Target, a MafI family immunity protein from Alteromonadales (possibly a single domain of it): MSTTEKWKLISEELLAAYKLLPSDIKESDFGYSKEDFLHYLSVNELRLAMEELDGVMENNISPGVLFWEHMINAANLMNRPEHATKYERFKIAT

Starting antibody Fv: VH: QVQLVQSGAEVKKPGASVKVSCKASGYNFTEYAMNWVRQAPGQGLEWMGDISPDDDDTQYDKKFQGRVTMTRDTSISTAYMELSRLRSDDTAVYYCARARMGRFRKRYMDVWGQGTTVTVSS VL: DIQMTQSPSFLSASVGDRVTITCRASQGVITKLAWYQQKPEKAPKRLIYAASRLDSGVPSRFSGSGSGTEFTLTISSLQPEDFATYYCQQSYSEFLTFGQGTKLEIK

Here is the predicted structure of the unmutated complex.
């Protein structure tokens, strides 16, 4: 799989997670936002996009198992096992 | 009361190493990342790196990569920064500063230690 | 690395003046920017995070604005205790950087 193909798959997973967000979101204490997620995604800062999206949910109830499955897939495609492990815990706690 | 208390001043010769400690109290140590920032005399703030308190994930500024090691001991709520192969231009005050943690690394430092003066001279 | 450039580097002003300090980033950082105050012989103190959000306990005379590459810190009515050096810091990238600082002296 080419690097460009991998980045596309990661972007698709993160966008799929984004689409599962509830319509009303309690604001992050640290300035994480949907807008900043889309910005990071648009400039191909995929790790920062993933971390931003995670942070958007910090004051909110879990968006569900499917959300965390997409986040785990993105983390694994990036070869980031620490992120994947934490997201597995959040999925299980859901 | 949230506090970060750092180890005392150090005087070192060029080529030596220094290890600065930062003991945290008044909060859950594993909920905050620890950053290290230095300030040479009369100069501005320079970020050195950070360490996540719940694993060994570290980020080091390129300037210090290969010379700095950041560690922690969660059993005593203490973070450490070790800088090796010291030069005279490493003379500075070294600060620890926590960043409030969400699900991952926080990037705004809210509580700072008092600073540790490290002097490197021959 | 994202370079952060503050202006002015040095500012002298009177009690009651409105003071504005500018921070410019070498690339866009959206609103991922903080402002710190440092008094002589003291550790820095956070004033503002996310470009415009005032930290708890910080007087309302302090405000921050901007996005992208241009940011300002404003003190609407300078007080004697505001004598300090002020730093901006970007948190956009995984490698944090500070501006060189602005030293504010009260006449």
């Amino acid at each position: 799989m080419s690097t460009t193909e991998k980045w596309k798959l990661i972007s698709e997973e993160l966008l799929a997670a984004y689409k599962l967000l509830p319509s009303d979101i309690k604001e992050s204490d640290f300035g994480y936002s949907k807008e900043d997620f889309l910005h990071y995604l648009s400039v191909n800062e995929l790790r920062l996009a993933m971390e931003e999206l995670d942070g958007v949910m910090e004051n909110n109830i879990s968006p569900g198992v499917l959300f965390w499955e997409h986040m785990i897939n993105a983390a694994n495609l990036m070869n980031r096992p620490e992120h994947a492990t934490k997201y597995e815990r959040f999925k299980i706690a859901t | 009361q949230v506090q970060l208390v750092q180890s005392g001043a150090e005087v070192k010769k060029p080529g030596a190493s220094v290890k600065v400690s930062c003991k945290a109290s008044g909060y859950n140590f594993t909920e905050y990342a620890m950053n290290w920032v230095r300030q040479a005399p009369g100069q501005g703030l320079e970020w050195m790196g950070d360490i996540s308190p719940d694993d060994d994930d570290t980020q080091y500024d390129k300037k210090f990569q290969g010379r700095v090691t950041m560690t922690r001991d969660t059993s005593i709520s203490t973070a450490y920064m070790e800088l090796s192969r010291l030069r005279s231009d490493d003379t500075a005050v070294y600060y620890c500063a926590r960043a409030r943690m969400g699900r991952f690394r926080k990037r705004y430092m809210d509580v700072w230690g008092q600073g540790t003066t490290v002097t490197v001279s021959s | 690395d994202i370079q952060m450039t503050q202006s002015p580097s040095f500012l002298s002003a009177s009690v009651g003046d409105r003071v504005t300090i500018t921070c410019r980033a070498s690339q866009g950082v959206i609103t991922k920017l903080a402002w710190y105050q440092q008094k002589p012989e003291k550790a820095p103190k956070r004033l503002i995070y996310a470009a415009s959000r005032l930290d708890s306990g910080v007087p309302s005379r302090f405000s921050g604005s901007g996005s992208g590459t241009e940011f300002t810190l404003t003190i609407s009515s300078l007080q004697p205790e505001d004598f300090a050096t002020y730093y901006c810091q970007q948190s956009y990238s995984e490698f944090l950087t500070f501006g060189q600082g602005t030293k504010l002296e009260i006449k």

The site combines an acidic loop, Glu27 to Tyr32, with neighbouring helices. The loop presents Phe30, while the helices supply His39 and Tyr40, the carboxylates of Asp36, Glu51, Glu52 and Asp54, and a patch formed by His83, Lys86 and Tyr87. At the start, the light chain covers His39 and Tyr40, and CDR-H3 reaches from Phe30 to Tyr87.

Antibody residues carry H: for the heavy chain or L: for the light chain and are numbered sequentially along each; target residues have no prefix. Each design is compared with its parent, the best design so far. All structures and effects described here are computed predictions, with no binding measurements behind them.

## Design 1: H:Asp57

H:p.Asp57Pro, in CDR-H2, leaves predicted affinity about the same. The aspartate has no stable contact with the target, and proline only grazes Glu82. Losing a charge and stiffening the backbone seem to matter little at this peripheral position. The parent is kept.

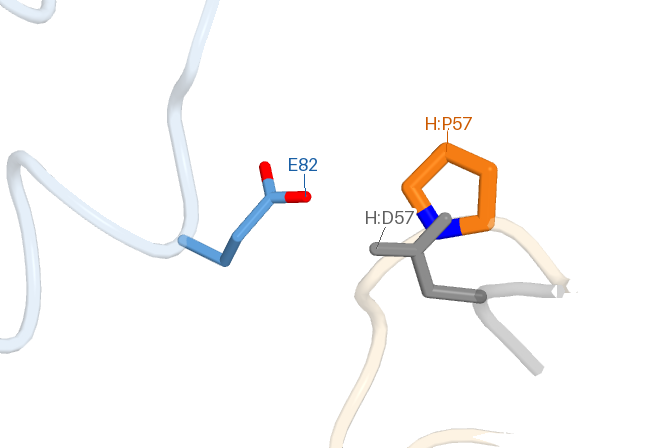
H:p.Asp57Pro near Glu82, with the parent laid onto the new pose, the old side chain gray, the new one orange and the target blue. Dashes in these pictures mark polar contacts in a single prediction; the text follows the consensus of the predictions, so the two can differ.

## Design 2: L:Tyr92

With L:p.Tyr92Ala, in CDR-L3, predicted affinity is far lower. The tyrosine lies against His39 and Tyr40, hydrogen bonds to His39 and makes a backbone hydrogen bond to Tyr40. Alanine has neither ring nor hydroxyl, and the antibody can no longer be placed reliably on the target. This suggests that the tyrosine is an anchor, and it stays.

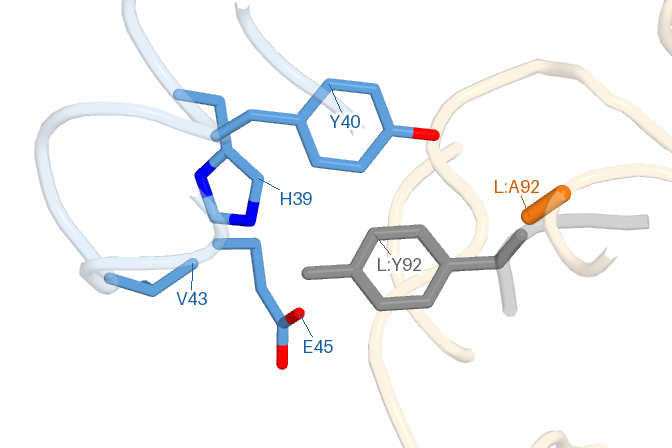
L:p.Tyr92Ala beside His39, Tyr40, Val43 and Glu45.

## Design 3: H:Lys106

The CDR-H3 change H:p.Lys106Pro lowers predicted affinity and is dropped. Neither residue touches the target consistently, and neighbouring H:Arg105 even gains packing against Leu48, so the contacts do not explain the loss. Proline restricts the backbone and removes its amide hydrogen, which may disfavor the shape this loop needs.

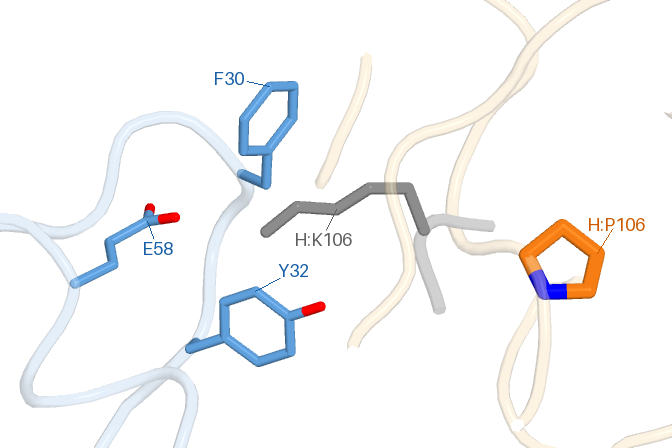
H:p.Lys106Pro with Phe30, Tyr32 and Glu58.

## Design 4: L:Tyr92

L:p.Tyr92Leu gives much lower predicted affinity than the parent. Leucine retains hydrophobic bulk, but it cannot reproduce the flat ring against His39 and Tyr40 or form a side-chain hydrogen bond. No trustworthy pose emerges, so bulk alone appears insufficient. The change is discarded.

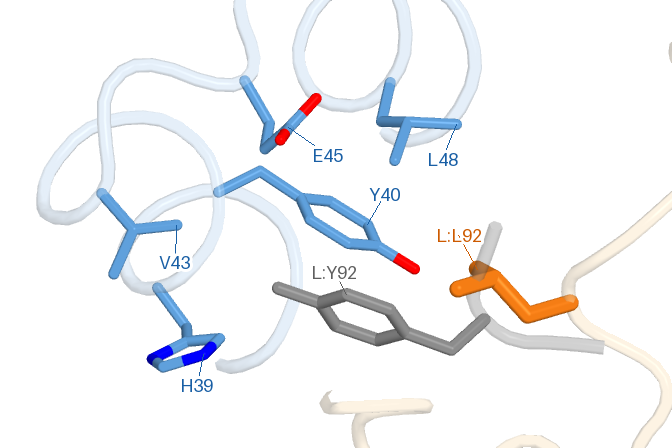
L:p.Tyr92Leu among His39, Tyr40, Val43 and Leu48.

## Design 5: H:Arg105, L:Ile30 and L:Tyr92

This design combines H:p.Arg105Glu, L:p.Ile30Glu and L:p.Tyr92Phe, and its predicted affinity is far lower. In the parent, H:Arg105 of CDR-H3 makes a backbone hydrogen bond to Tyr32 and sits near the like-charged Arg47. L:Ile30 of CDR-L1 rests against Asp36, His39 and Tyr40.

Glutamate could relieve repulsion near Arg47 but introduce it near Asp36, while phenylalanine removes the hydroxyl of L:Tyr92. The pose is too uncertain to test these ideas, and this design alone cannot apportion the loss. None of the changes is kept.

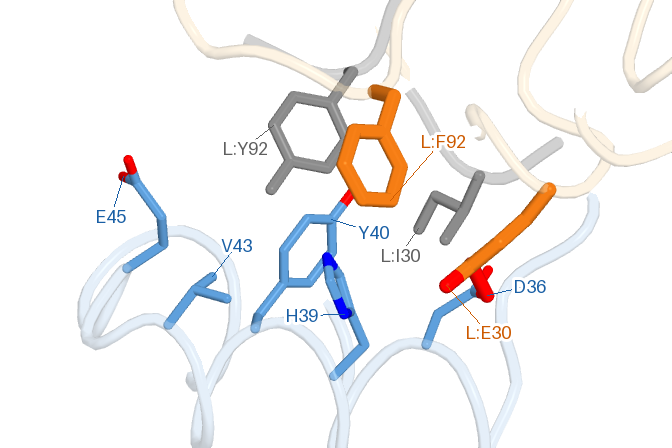
L:p.Tyr92Phe and L:p.Ile30Glu with Asp36, His39 and Tyr40.

## Design 6: L:Tyr92

On its own, L:p.Tyr92Phe also sends predicted affinity far lower. The ring survives and only the hydroxyl is missing, yet the binding pose becomes uncertain. The likely reason is loss of the hydrogen bond to His39, which fits the alanine and leucine results too. This change could account for design 5 by itself, leaving the effects of the glutamates unknown. The parent stands.

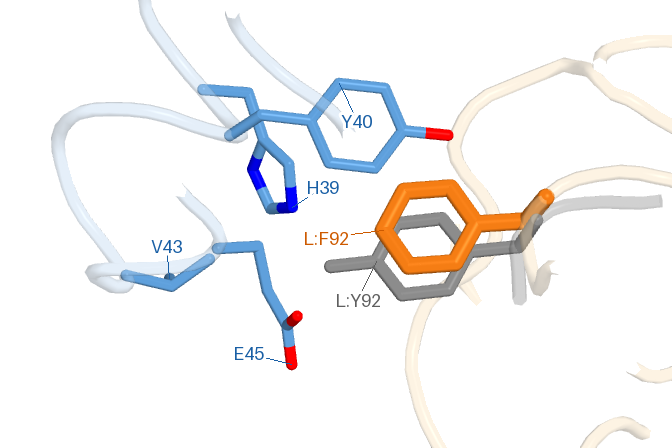
L:p.Tyr92Phe laid onto the parent's pose, next to His39, Tyr40, Val43 and Glu45.

## Design 7: H:Arg100

Predicted affinity is essentially unchanged by H:p.Arg100Lys in CDR-H3. Lysine leans on Phe30 as arginine does. Both offer a long aliphatic stem with a positive tip, which may make them interchangeable in this parent. Arginine is retained.

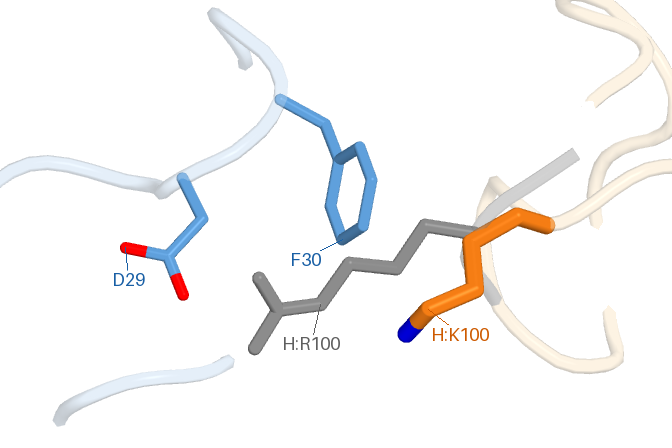
H:p.Arg100Lys beside Asp29 and Phe30.

## Design 8: L:Ile30

L:p.Ile30Leu, in CDR-L1, gives higher predicted affinity. Leucine touches the same residues as isoleucine, Asp36, His39 and Tyr40, but branches one carbon farther from the backbone and may fit them more comfortably. A salt bridge also appears elsewhere, between H:Asp57 and Arg80, so the benefit may not be purely local. This design becomes the parent.

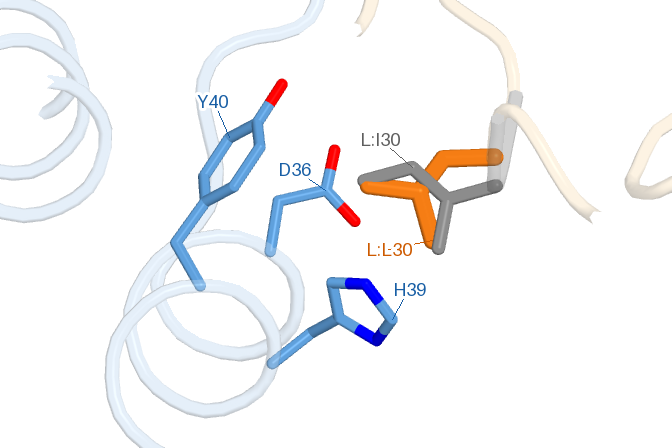
L:p.Ile30Leu with Asp36, His39 and Tyr40.

## Design 9: H:Asp54, H:Asp55 and L:Lys32

Together, H:p.Asp54His and H:p.Asp55Lys in CDR-H2 and L:p.Lys32Thr in CDR-L1 make predicted affinity much lower. Both aspartates lie near Glu82 in the parent, so removing their charges looks chemically reasonable. L:Lys32, however, forms salt bridges with Asp36 and Glu52, hydrogen bonds to the Gly31 backbone and packs against Asp36 and Tyr40.

Short, neutral threonine is unlikely to sustain that network. It is a plausible cause, but it is never tested alone and the design has no dependable pose. All three changes are dropped.

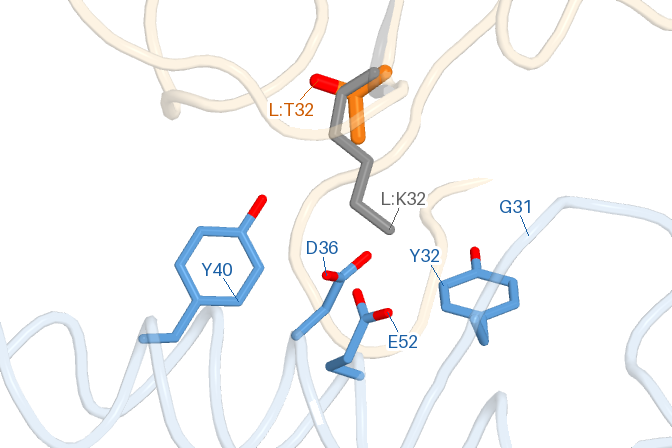
L:p.Lys32Thr laid onto the parent's pose, with Gly31, Asp36, Tyr40 and Glu52.

## Design 10: H:Gly102, H:Arg103 and H:Arg107

Together, H:p.Gly102Tyr, H:p.Arg103Ala and H:p.Arg107Leu in CDR-H3 make predicted affinity much higher. Where glycine only brushes Lys86, H:Tyr102 lies against Gly55 and Glu58 and makes a backbone hydrogen bond to Tyr32. H:Ala103 still touches Asp54, but gives up the arginine's salt bridge to it and its packing against Glu58 and Phe90. H:Leu107 trades a salt bridge with Glu52 for contact with the rings of Phe30 and Tyr32.

The surroundings adjust too. H:Arg100 gains salt bridges to Asp29 and Glu58, and H:Arg105 reaches Leu48. The bridge from H:Asp57 to Arg80 disappears, and L:Lys32 loses its Gly31 hydrogen bond and its packing against Asp36.

Even on an acidic site, covering nonpolar surface may be worth more than exposed salt bridges, though no single change can take the credit. All three pass into the new parent.

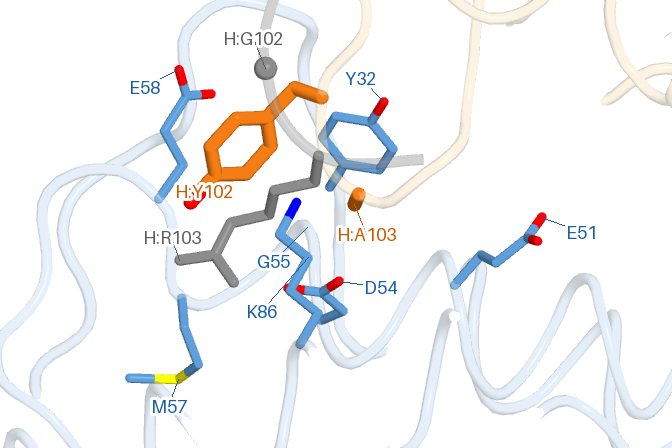
H:p.Arg103Ala and H:p.Gly102Tyr with Tyr32, Asp54, Gly55 and Glu58.

## Design 11: H:Arg105

Predicted affinity is far lower after H:p.Arg105Tyr. The arginine stretches across Tyr32, Leu48 and Glu51; tyrosine keeps Tyr32 and Glu51 but misses Leu48. H:Arg100 also loses its salt bridges and H:Tyr102 its backbone hydrogen bond, and new contacts, such as H:Tyr102 against Met57, do not compensate. A rigid ring in place of a flexible chain may shift the whole CDR-H3 loop. The arginine stays.

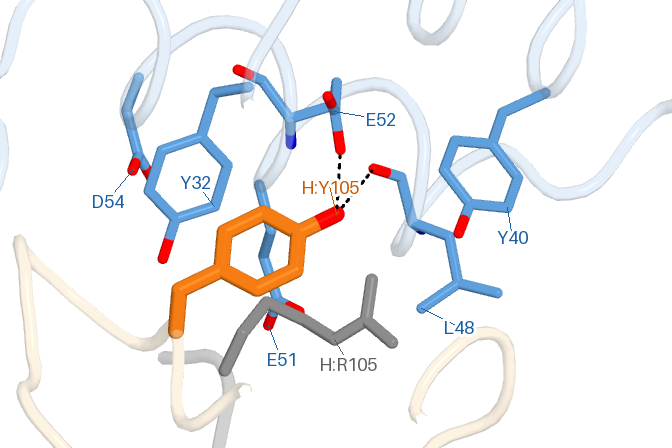
H:p.Arg105Tyr among Tyr32, Leu48, Glu51 and Glu52.

## Design 12: H:Arg100

H:p.Arg100Leu lowers predicted affinity and is not carried forward. Leucine preserves the contact with Phe30 but cannot pair with Asp29 or Glu58. Nearby, H:Leu107 slips off Phe30 while H:Tyr102 gains packing against Tyr32. Given the earlier tolerance of lysine, a long, positive side chain seems to suit this position better than a purely hydrophobic one.

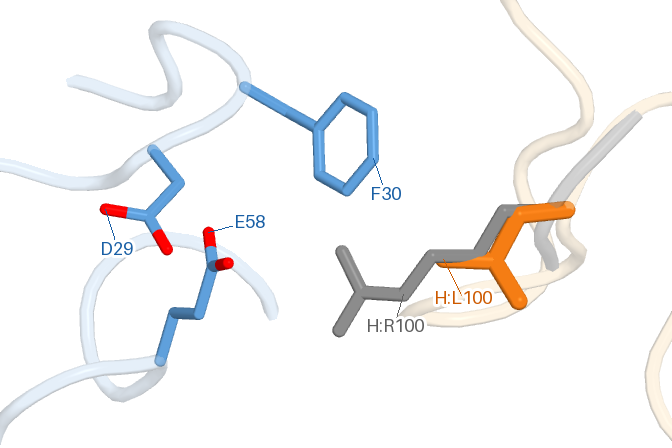
H:p.Arg100Leu beside Asp29, Phe30 and Glu58.

## Design 13: H:Tyr108, L:Ala50 and L:Tyr92

Combining H:p.Tyr108Leu, L:p.Ala50Val and L:p.Tyr92Gln results in much lower predicted affinity. H:Leu108 in CDR-H3 keeps the tyrosine's contact with Phe30, and L:Val50 in CDR-L2 meets Gly31 where alanine skims Phe30. L:Gln92 hydrogen bonds to Tyr40 but abandons His39 and the ring's packing. CDR-H3 gains contacts with Phe30, while H:Tyr102 exchanges its hydrogen bond to Tyr32 for one to the Asp54 backbone.

Earlier designs make the loss of L:Tyr92 the leading suspect, although the other changes may contribute. The parent is kept.

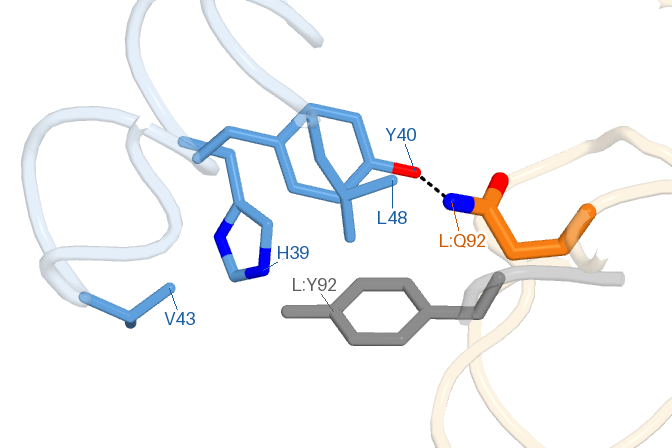
L:p.Tyr92Gln with His39, Tyr40, Val43 and Leu48.

## Design 14: L:Ala50

With L:p.Ala50Pro, predicted affinity stays roughly level. Proline settles against Phe30 and Gly31, where alanine makes only glancing contact with Phe30, and H:Tyr102 and H:Ala103 gain packing on the same target loop. Meanwhile, H:Arg100 loses its salt bridges and H:Tyr108 leaves Phe30. Gains and losses may cancel, which suggests those bridges are replaceable. Alanine is retained.

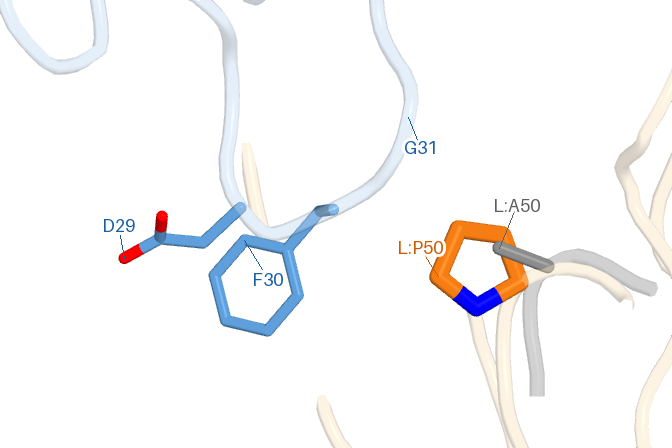
L:p.Ala50Pro next to Asp29, Phe30 and Gly31.

## Design 15: L:Tyr92

Repeated in the current parent, L:p.Tyr92Leu again makes predicted affinity far lower. This time there is a pose to inspect: leucine keeps the packing and backbone hydrogen bond with Tyr40 but no longer engages His39. H:Arg100 also loses Asp29, and H:Leu107 loses Phe30. The remodelled CDR-H3 apparently cannot make up for the missing His39 interaction, and the change is dropped.

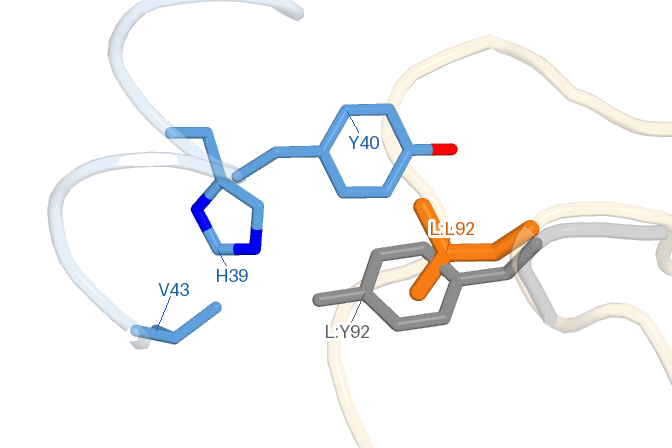
L:p.Tyr92Leu beside His39, Tyr40 and Val43.

## What the predictions favor

Design 10 is the best overall, with much higher predicted affinity than the start. It carries L:p.Ile30Leu, H:p.Gly102Tyr, H:p.Arg103Ala and H:p.Arg107Leu, and its interface is modelled with confidence.

Final sequence: VH: QVQLVQSGAEVKKPGASVKVSCKASGYNFTEYAMNWVRQAPGQGLEWMGDISPDDDDTQYDKKFQGRVTMTRDTSISTAYMELSRLRSDDTAVYYCARARMYAFRKLYMDVWGQGTTVTVSS VL: DIQMTQSPSFLSASVGDRVTITCRASQGVLTKLAWYQQKPEKAPKRLIYAASRLDSGVPSRFSGSGSGTEFTLTISSLQPEDFATYYCQQSYSEFLTFGQGTKLEIK

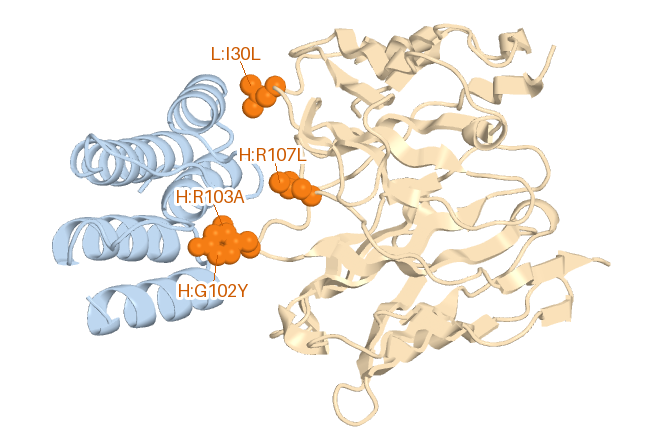
The final complex, with the target pale blue, the antibody pale orange and the side chains that differ from the start as orange spheres.

On the light chain, the predictions most clearly favor L:Tyr92, with both ring and hydroxyl available for His39 and Tyr40. Beside it, L:Leu30 is preferred to isoleucine. L:Lys32 supplies a positive charge for Asp36 and Glu52, though its contribution is not isolated.

In CDR-H3, they favor aromatic H:Tyr102, small H:Ala103 and hydrophobic H:Leu107 as a set, covering Phe30, Tyr32 and the surface around Gly55. Long, positive side chains suit H:Arg100, near Asp29 and Glu58, and H:Arg105, across Leu48 and Glu51. The modelled interface also includes H:Phe104 against His83, Lys86 and Tyr87, and salt bridges from L:Arg53 to Glu27 and L:Glu94 to Arg47, but no design tests these.

The predictions argue against replacing L:Tyr92, even with phenylalanine, and against H:Tyr105, H:Leu100 and H:Pro106. Overall, they favor close packing on this acidic site, with positive charge kept at selected positions.